# Editing a minibinder against an archaeal TfuA-related protein

The target is a TfuA-related McrA-glycine thioamidation protein from Archaea.

Target sequence: MHPRGCGLASHLGVVAGIPTIGVAKKLLEVDGVGREAAEAILAADYRPPAKRGDLLRAAEDGAAIIGLIDGVFHQESAVAHREILAAVKKGVKVVGASSMGALRAAEMDTLGMTGIGEIYRMYKSGELISDDEVALVFDPETGLSLSEPLINIRFTLAAAAKQGVISAGEQASLLASAQSLFYPQRTYSRIASAAGDPVTPACRERFLSFTSLHAVDRKREDAVEALRYIARISREEQ

The binder is a helical miniprotein of 71 residues.

Starting design: SLRQAFINYLKDDYPQAYDYLMDFIEENGEVAMQAKNIAGALRDFREEEGFDDPFLAQQIDDFEFMMARRQ

Here is the predicted structure of the unmutated complex.
């Protein structure tokens, strides 16, 4: 069975608004954060994953704060640097996190865009370079991820190693396994199965047990942090 | 590598596309291994065979895009 949704960025975009634009929008998730959970953190005009032109439209609609937490990565479809700059020059607070927003913020924070979260900091420092880090497959009807983004895998492996569930050698082999898989194939089960020495069947069992309860969702954590940041600055501007 | 990971993915999930690609590589040698040529061959496969899978189409685009950023 082929996954229904895919790509480098197929997540919901966020526009934190002004009161005059509080039109309800149909949203599935904000980068792994369900609509109801996102609304509990921040009442906002939640929009589909950002595409080229979406920021300018939101700014023209009177948005005071735009959260770019997700978006389409394709060159022709991705939010352009020029439109982010145009919004910033109009006095709009543009906040980026998680996926495409984190990457854009790393590129443009010196030009007035605000970056939030660990993924943003890692792109900024050069620890992350590739879009592959944040690519995943999701079910567009439920918004649930069907694969694990490489960045989440990295944090899960680090947590497992820190807790002694896997050794440094096992960690390296599991990471190499993840990197050897094209992004739609990245599941912890497949990663564990494809790993070579020193990963044994016993290691696979320990690792899979760990991930069932303790897998890290760094993209989601950064999205939540960004929503909380926007909520805070929205209250301060009122 | 990203190229080998993509080829292995086709072998697993799109074996007809994989077979077509392997024939293309055999016919054209190392030049066929450039990302744009792999993507082009797979787009030709989709057109020639009427393989109307928009998910595969998207993944061909993603592969080519990701390879371009690594070069």
């Amino acid at each position: 069975m082929h996954p229904r949704g895919c790509g480098l960025a197929s997540h919901l975009g966020v526009v934190a608004g002004i009161p005059t634009i509080g039109v309800a929008k149909k949203l599935l998730e904000v980068d792994g954060v369900g609509r109801e959970a996102a609304e509990a953190i921040l009442a906002a005009d939640y929009r589909p994953p950002a595409k080229r032109g979406d920021l300018l439209r939101a700014a023209e609609d009177g948005a005071a704060i735009i959260g770019l937490i997700d978006g389409v990565f394709h060159q022709e479809s991705a939010v352009a640097h020029r439109e982010i700059l145009a919004a910033v020059k109009k006095g709009v607070k543009v906040v980026g996190a998680s996926s495409m927003g984190a990457l854009r913020a790393a590129e443009m924070d010196t030009l007035g865009m605000t970056g939030i979260g660990e993924i943003y900091r890692m792109y900024k420092s050069g620890e992350l370079i590739s879009d592959d880090e944040v690519a995943l497959v999701f079910d567009p009807e439920t918004g649930l991820s069907l694969s694990e983004p490489l960045i989440n895998i990295r944090f899960t492996l680090a947590a497992a190693a820190k807790q002694g569930v896997i050794s440094a050698g096992e960690q390296a082999s599991l990471l190499a396994s993840a990197q050897s898989l094209f992004y739609p194939q990245r599941t912890y089960s497949r990663i564990a199965s494809a790993a070579g020495d020193p990963v044994t069947p016993a290691c696979r069992e320990r690792f899979l047990s760990f991930t069932s309860l303790h897998a890290v969702d760094r993209k989601r954590e950064d999205a939540v942090e960004a929503l909380r940041y926007i909520a805070r600055i929205s209250r301060e501007e009122q | 590598s990203l190229r080998q990971a993509f080829i292995n993915y086709l072998k697993d999930d799109y074996p007809q596309a994989y077979d077509y690609l392997m024939d293309f590589i055999e016919e054209n040698g190392e030049v066929a291994m450039q990302a744009k040529n792999i993507a082009g061959a797979l787009r030709d496969f989709r057109e020639e065979e009427g393989f109307d899978d928009p998910f595969l189409a998207q993944q061909i685009d993603d592969f080519e895009f990701m390879m371009a950023r690594r070069q």

The site on the target spans helices and loops. It includes the aromatics F73, F182 and Y183, the aliphatic V137 and L146, the acidic D131 and D132, and the polar H74, Q185 and R190. The binder faces it with helices 1 and 4.

All structures and binding outcomes here are computational estimates, and none has been measured. Each trial edits the best design so far, called the parent. Edited residues always belong to the binder.

## The hydrophobic and aromatic contacts

Trial 1 is F55I, on helix 4, where F55 rests against target C6 and V137. As far as predicted binding goes, the edit is detrimental, and the parent stays. The variant cannot be placed reliably on the target. In this parent, a branched side chain may cover the patch less well than the ring.

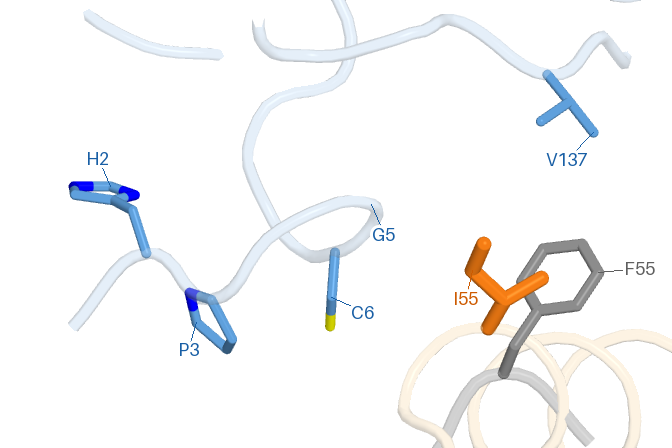
F55I near target C6 and V137, with the old side chain in gray, the new one in orange and target residues in blue. The close-ups each come from a single predicted structure, whose polar contacts are dashed; the text follows the consensus of the predictions, so the two can differ.

Trial 2 combines D62E and M66S on helix 4. D62 hydrogen-bonds to target H74 and Y183 and lies against Y183, while M66 contacts target L8, D132 and Y183. With these edits introduced, predicted affinity falls sharply, and both are dropped. No dependable binding mode emerges. The longer acid may misplace its carboxylate, and serine offers little of methionine's nonpolar surface.

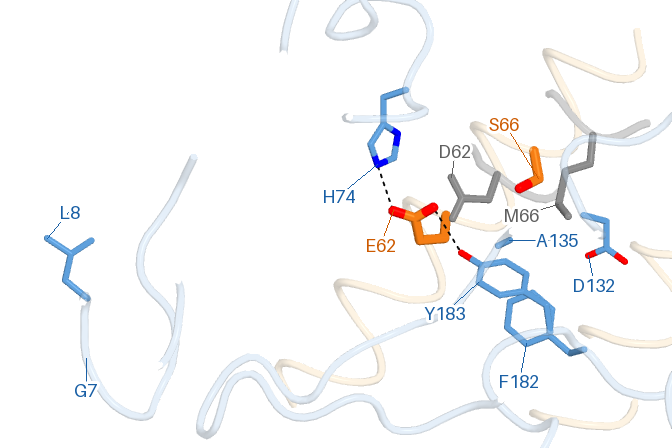
D62E and M66S near target L8, H74, D132 and Y183.

Trial 3 pairs D61I with D62S. D61 only grazes target H74, and D62 bonds to H74 and Y183. This is likely a poorer binder than the parent, which is kept. Its placement is uncertain. Serine may be too short to retain the hydrogen bonds, though isoleucine could also be responsible.

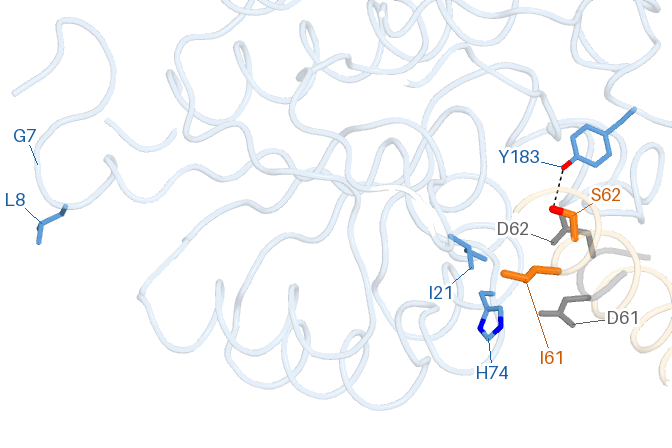
D62S and D61I near target H74 and Y183.

Trial 4 makes F6K on helix 1 and Q59P on helix 4. Both original residues lie against target F182. For predicted binding, the pair is strongly detrimental and is discarded. The model finds no convincing complex. Lysine puts a charge where a ring met a ring, and proline tends to disrupt a helix, so either could explain the loss.

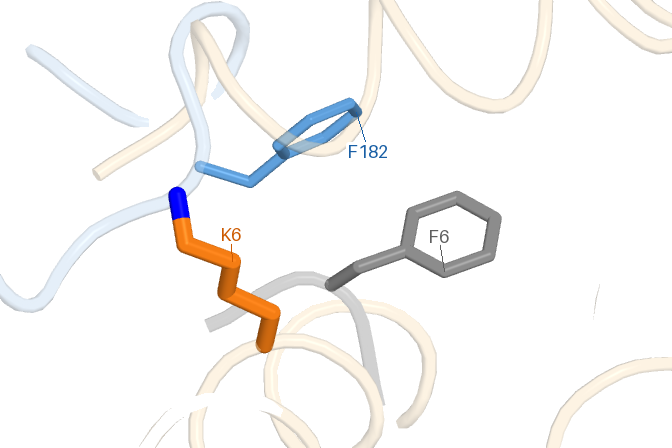
F6K beside target F182, with the variant laid onto the parent's pose.

Trial 5 combines F55L and Q58R. F55 contacts target C6 and V137, and Q58 contacts C6 and hydrogen-bonds to H74. With the pair introduced, computed affinity falls, so the parent stays. The new contacts cannot be read reliably. Arginine may fit poorly beside H74, but its effect cannot be separated from the loss of the ring.

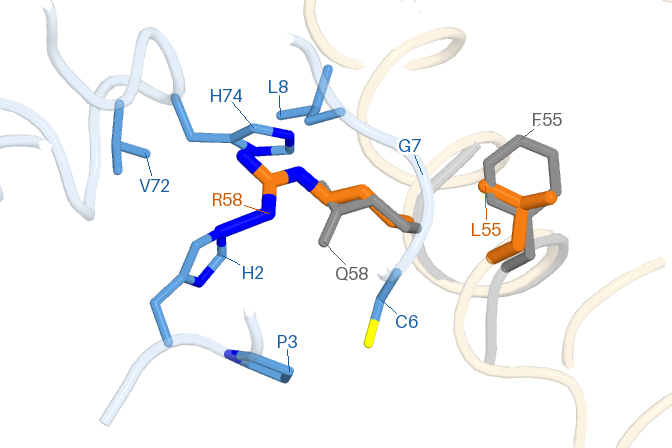
Q58R and F55L near target P3, C6 and H74.

## Helix 3 and the target-facing side of helix 4

Trial 6 is R46M, on helix 3, where R46 has no lasting contact with the target. The variant is likely on par with the parent and is not adopted. Methionine makes no lasting contact either, which probably explains why removing the charge matters little.

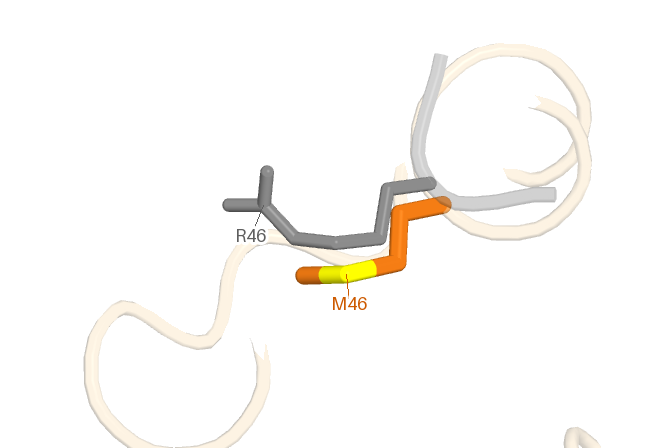
R46M, with no target residue close enough to be drawn.

Trial 7 is Q59G, replacing a glutamine that leans on target F182. As far as predicted binding goes, the edit is strongly beneficial, and this becomes the parent. G59 only skims F182, and binder D12 loses its salt bridge to target R190. These contacts do not explain the gain. Glycine usually costs helix stability, but removing the side chain may let helix 4 settle more comfortably against the target.

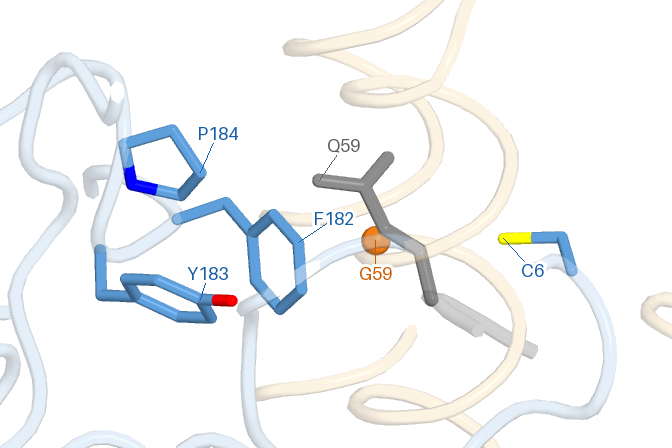
Q59G near target F182, Y183 and P184.

Trial 8 combines F55L and D62N. In the new parent, F55 contacts target V137, and D62 lies against and hydrogen-bonds to Y183. With these edits, predicted affinity holds steady, and the parent is kept. The binder shifts: L55 meets target L146, N62 keeps both interactions with Y183 and adds F73, and binder M66 reaches target D132. Asparagine preserves aspartate's size and can still hydrogen-bond, suggesting that shape matters more than charge at 62.

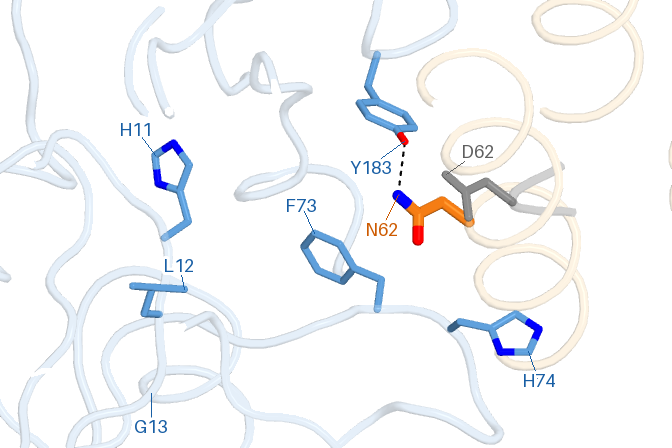
D62N near target F73, H74 and Y183.

Trial 9 pairs F55R with R69H. F55 rests on target V137, while R69, late in helix 4, lies against target D131 and forms a salt bridge with it. This is likely a much poorer binder than the parent, and it is dropped. The binder moves, leaving R55 only brushing target V137, D139 and L146, and H69 only brushing Q75. Arginine probably suits the nonpolar patch badly, and the shorter, mostly neutral histidine does not retain the salt bridge.

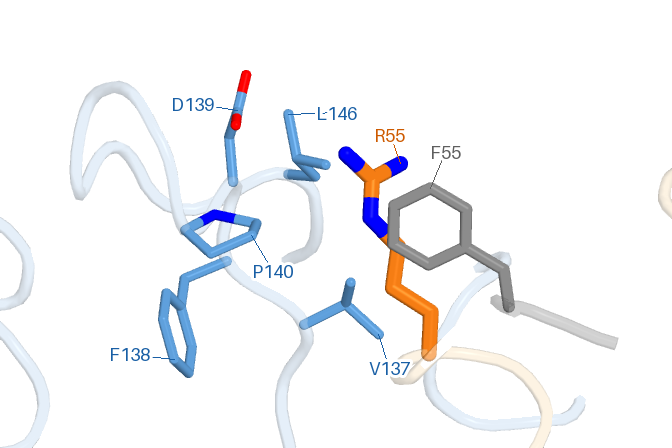
F55R near target V137, D139 and L146.

## Helix 1 and the later turns of helix 4

Trial 10 is Y9V, on helix 1, where Y9 lies across target F182, P184 and Q185. For predicted binding, the edit is strongly detrimental and is rejected. The variant has no well-defined position on the target. Valine is probably too small to span this surface, and it is also a poorer helix former.

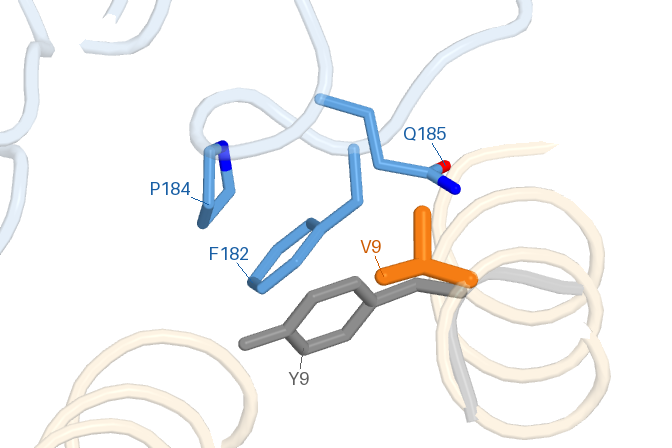
Y9V near target F182, P184 and Q185, with the variant laid onto the parent's pose.

Trial 11 is M66I. In this parent, M66 contacts target Y183. With isoleucine introduced, computed affinity falls, and methionine stays. I66 loses Y183 and makes only glancing contact with target S130 and D132. Hydrophobicity alone seems insufficient here, perhaps because a shorter, beta-branched side chain lacks the reach.

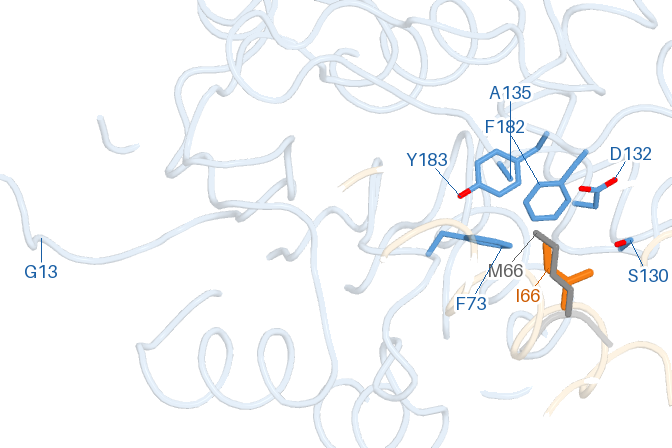
M66I near target S130, D132 and Y183.

Trial 12 makes F6S and D12K, both on helix 1. F6 contacts target F182, and D12 hydrogen-bonds to target Q185. The result is likely a far poorer binder than the parent, and neither edit is kept. No trustworthy complex is modelled. Serine removes the aromatic contact, and lysine brings a positive charge near target R190. Either or both may be costly.

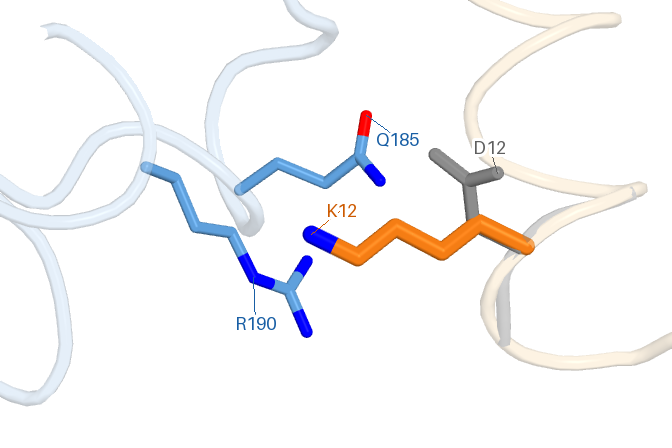
D12K near target Q185 and R190, with the variant laid onto the parent's pose.

Trial 13 combines R46M and F65Y. R46 still has no lasting target contact, and F65, on helix 4, now only grazes target D131. As far as predicted binding goes, the pair is beneficial, and both edits enter the parent. Y65 lies against target F73, H74, Q75 and D131 and hydrogen-bonds to D131. Binder F55 also gains target L146, and binder M66 gains D132. M46 stays clear of the target and was neutral alone in an earlier parent, so tyrosine is the likelier cause, its hydroxyl plausibly anchoring the ring to the acid.

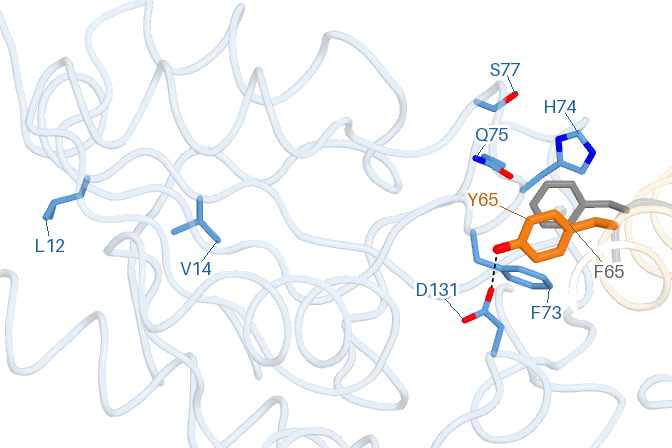
F65Y near target F73, H74, Q75 and D131.

## Around target V137, F182 and Y183

Trial 14 pairs L2S on helix 1 with Q58P on helix 4. L2 contacts target F182, while Q58 now has only marginal contact with Y183. With these edits, predicted affinity drops steeply, and the parent stays. S2 loses its hold on the target, and P58 remains marginal at Y183. The cause may be lost nonpolar cover on F182, a proline distorting the helix, or both.

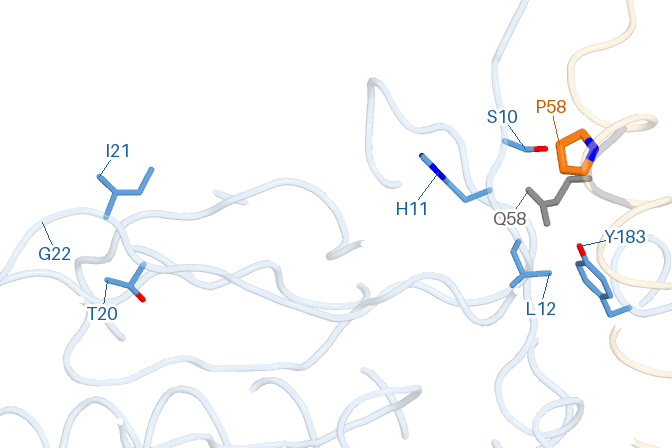
Q58P near target L12, I21 and Y183.

Trial 15 makes G59R and R69N. G59 lightly touches target F182 and Y183, and R69 forms the salt bridge to target D131. This is likely a much poorer binder than the parent and is discarded. Its binding mode is unresolved. Arginine may crowd the space that glycine leaves open, and asparagine cannot supply a charge opposite D131.

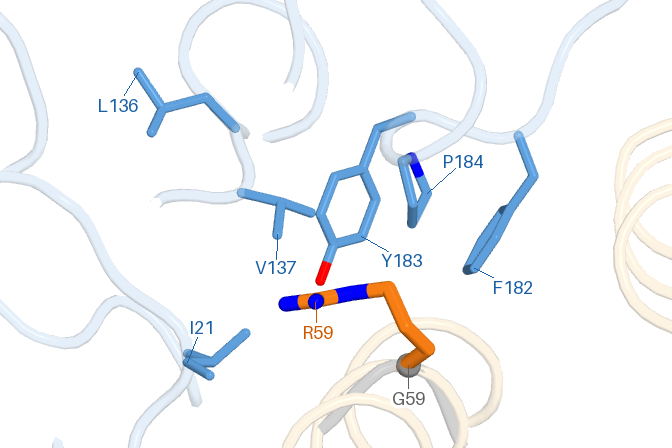
G59R near target F182, Y183 and P184, with the variant laid onto the parent's pose.

Trial 16 combines D44N on helix 3 with F55I. D44 has no persistent target contact, and F55 lies against target V137 and L146. For predicted binding, the pair is beneficial and becomes the parent. N44 also stays off the target, while I55 keeps V137 but loses L146, so the contacts do not explain the gain. F55I alone was unfavorable in the starting design. The intervening edits may have changed what fits at 55, or D44N may help indirectly.

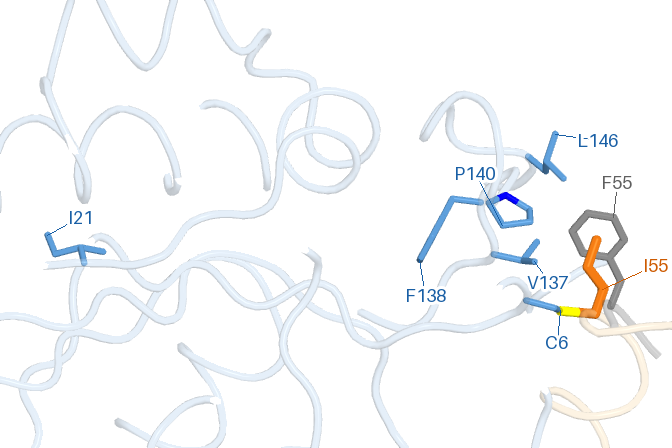
F55I near target V137 and L146.

Trial 17 pairs D61Q with M66F. D61 brushes target H74, and M66 contacts target D132. With the pair introduced, computed affinity holds steady, so the parent is retained. The binder shifts, Q61 settles against H74, and F66 meets target D131, D132, A135 and Y183. A large ring appears to be tolerated at 66, but the broader contact brings no predicted gain, perhaps because the shift offsets it.

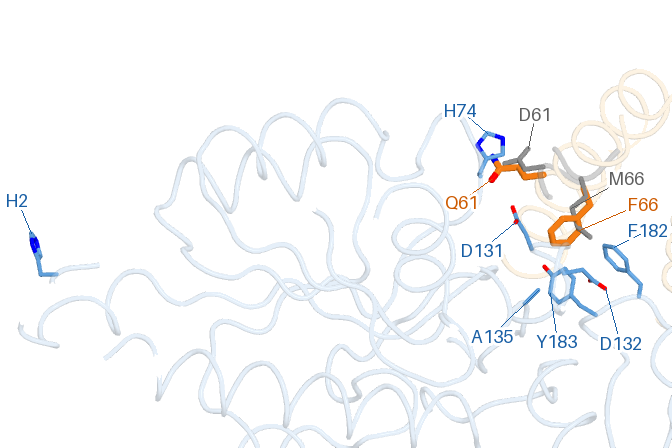
M66F and D61Q near target H74, D131, D132 and Y183.

Trial 18 makes G59F and Q71T. G59 skims target F182 and Y183, and Q71, at the binder's C terminus, has no regular target contact. The variant is likely a far poorer binder than the parent and is dropped. It cannot be positioned with any certainty. Crowding by phenylalanine at 59 seems the likelier cause, although that edit is not tested alone.

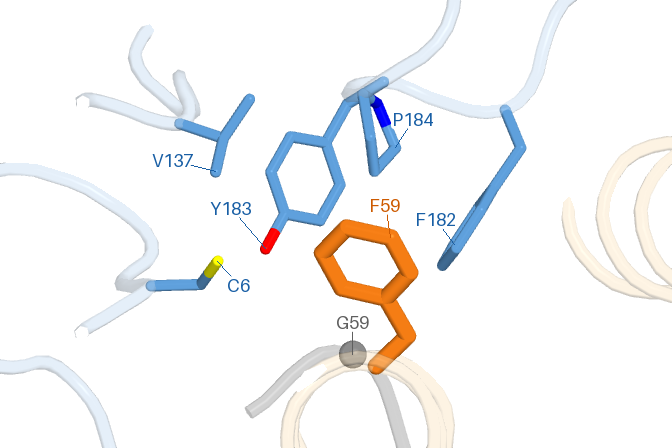
G59F near target F182, Y183 and P184.

## The interface as a whole

The best design comes from trial 16 and carries D44N, R46M, F55I, Q59G and F65Y. It is predicted to bind far better than the starting design, and its interface is modelled with confidence.

Final design: SLRQAFINYLKDDYPQAYDYLMDFIEENGEVAMQAKNIAGALRNFMEEEGFDDPILAQGIDDFEYMMARRQ

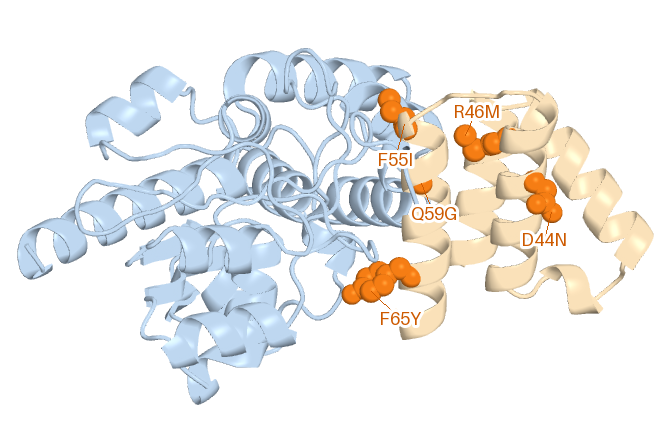
The final complex, with the target in pale blue, the binder in pale orange and the side chains that differ from the start as orange spheres.

The predictions favor a binder that surrounds target F182 with nonpolar side chains, here L2, A5, F6, Y9 and F63. The clearest evidence is for a large residue at 9, where tyrosine also covers target P184 and Q185. Next to this cluster, binder D12 hydrogen-bonds to Q185, and binder D13 forms a salt bridge with target R190.

On helix 4, the predictions favor glycine at 59, close to target F182 and Y183. Position 62 suits an aspartate-sized hydrogen-bonding partner for Y183, and 55 suits a hydrophobic residue against target V137, with the best shape apparently depending on the rest of the design. Target D131 is served by a tyrosine hydroxyl at 65 and an arginine at 69. Between them, position 66 accommodates methionine or phenylalanine beside target D132.

The predictions disfavor valine at 9 and isoleucine at 66. On the weaker evidence of paired edits, they also argue against polar replacements at 2 and 6, positive charge at 12 or 55, bulk at 59, proline within helix 4, and loss of the arginine that pairs with target D131.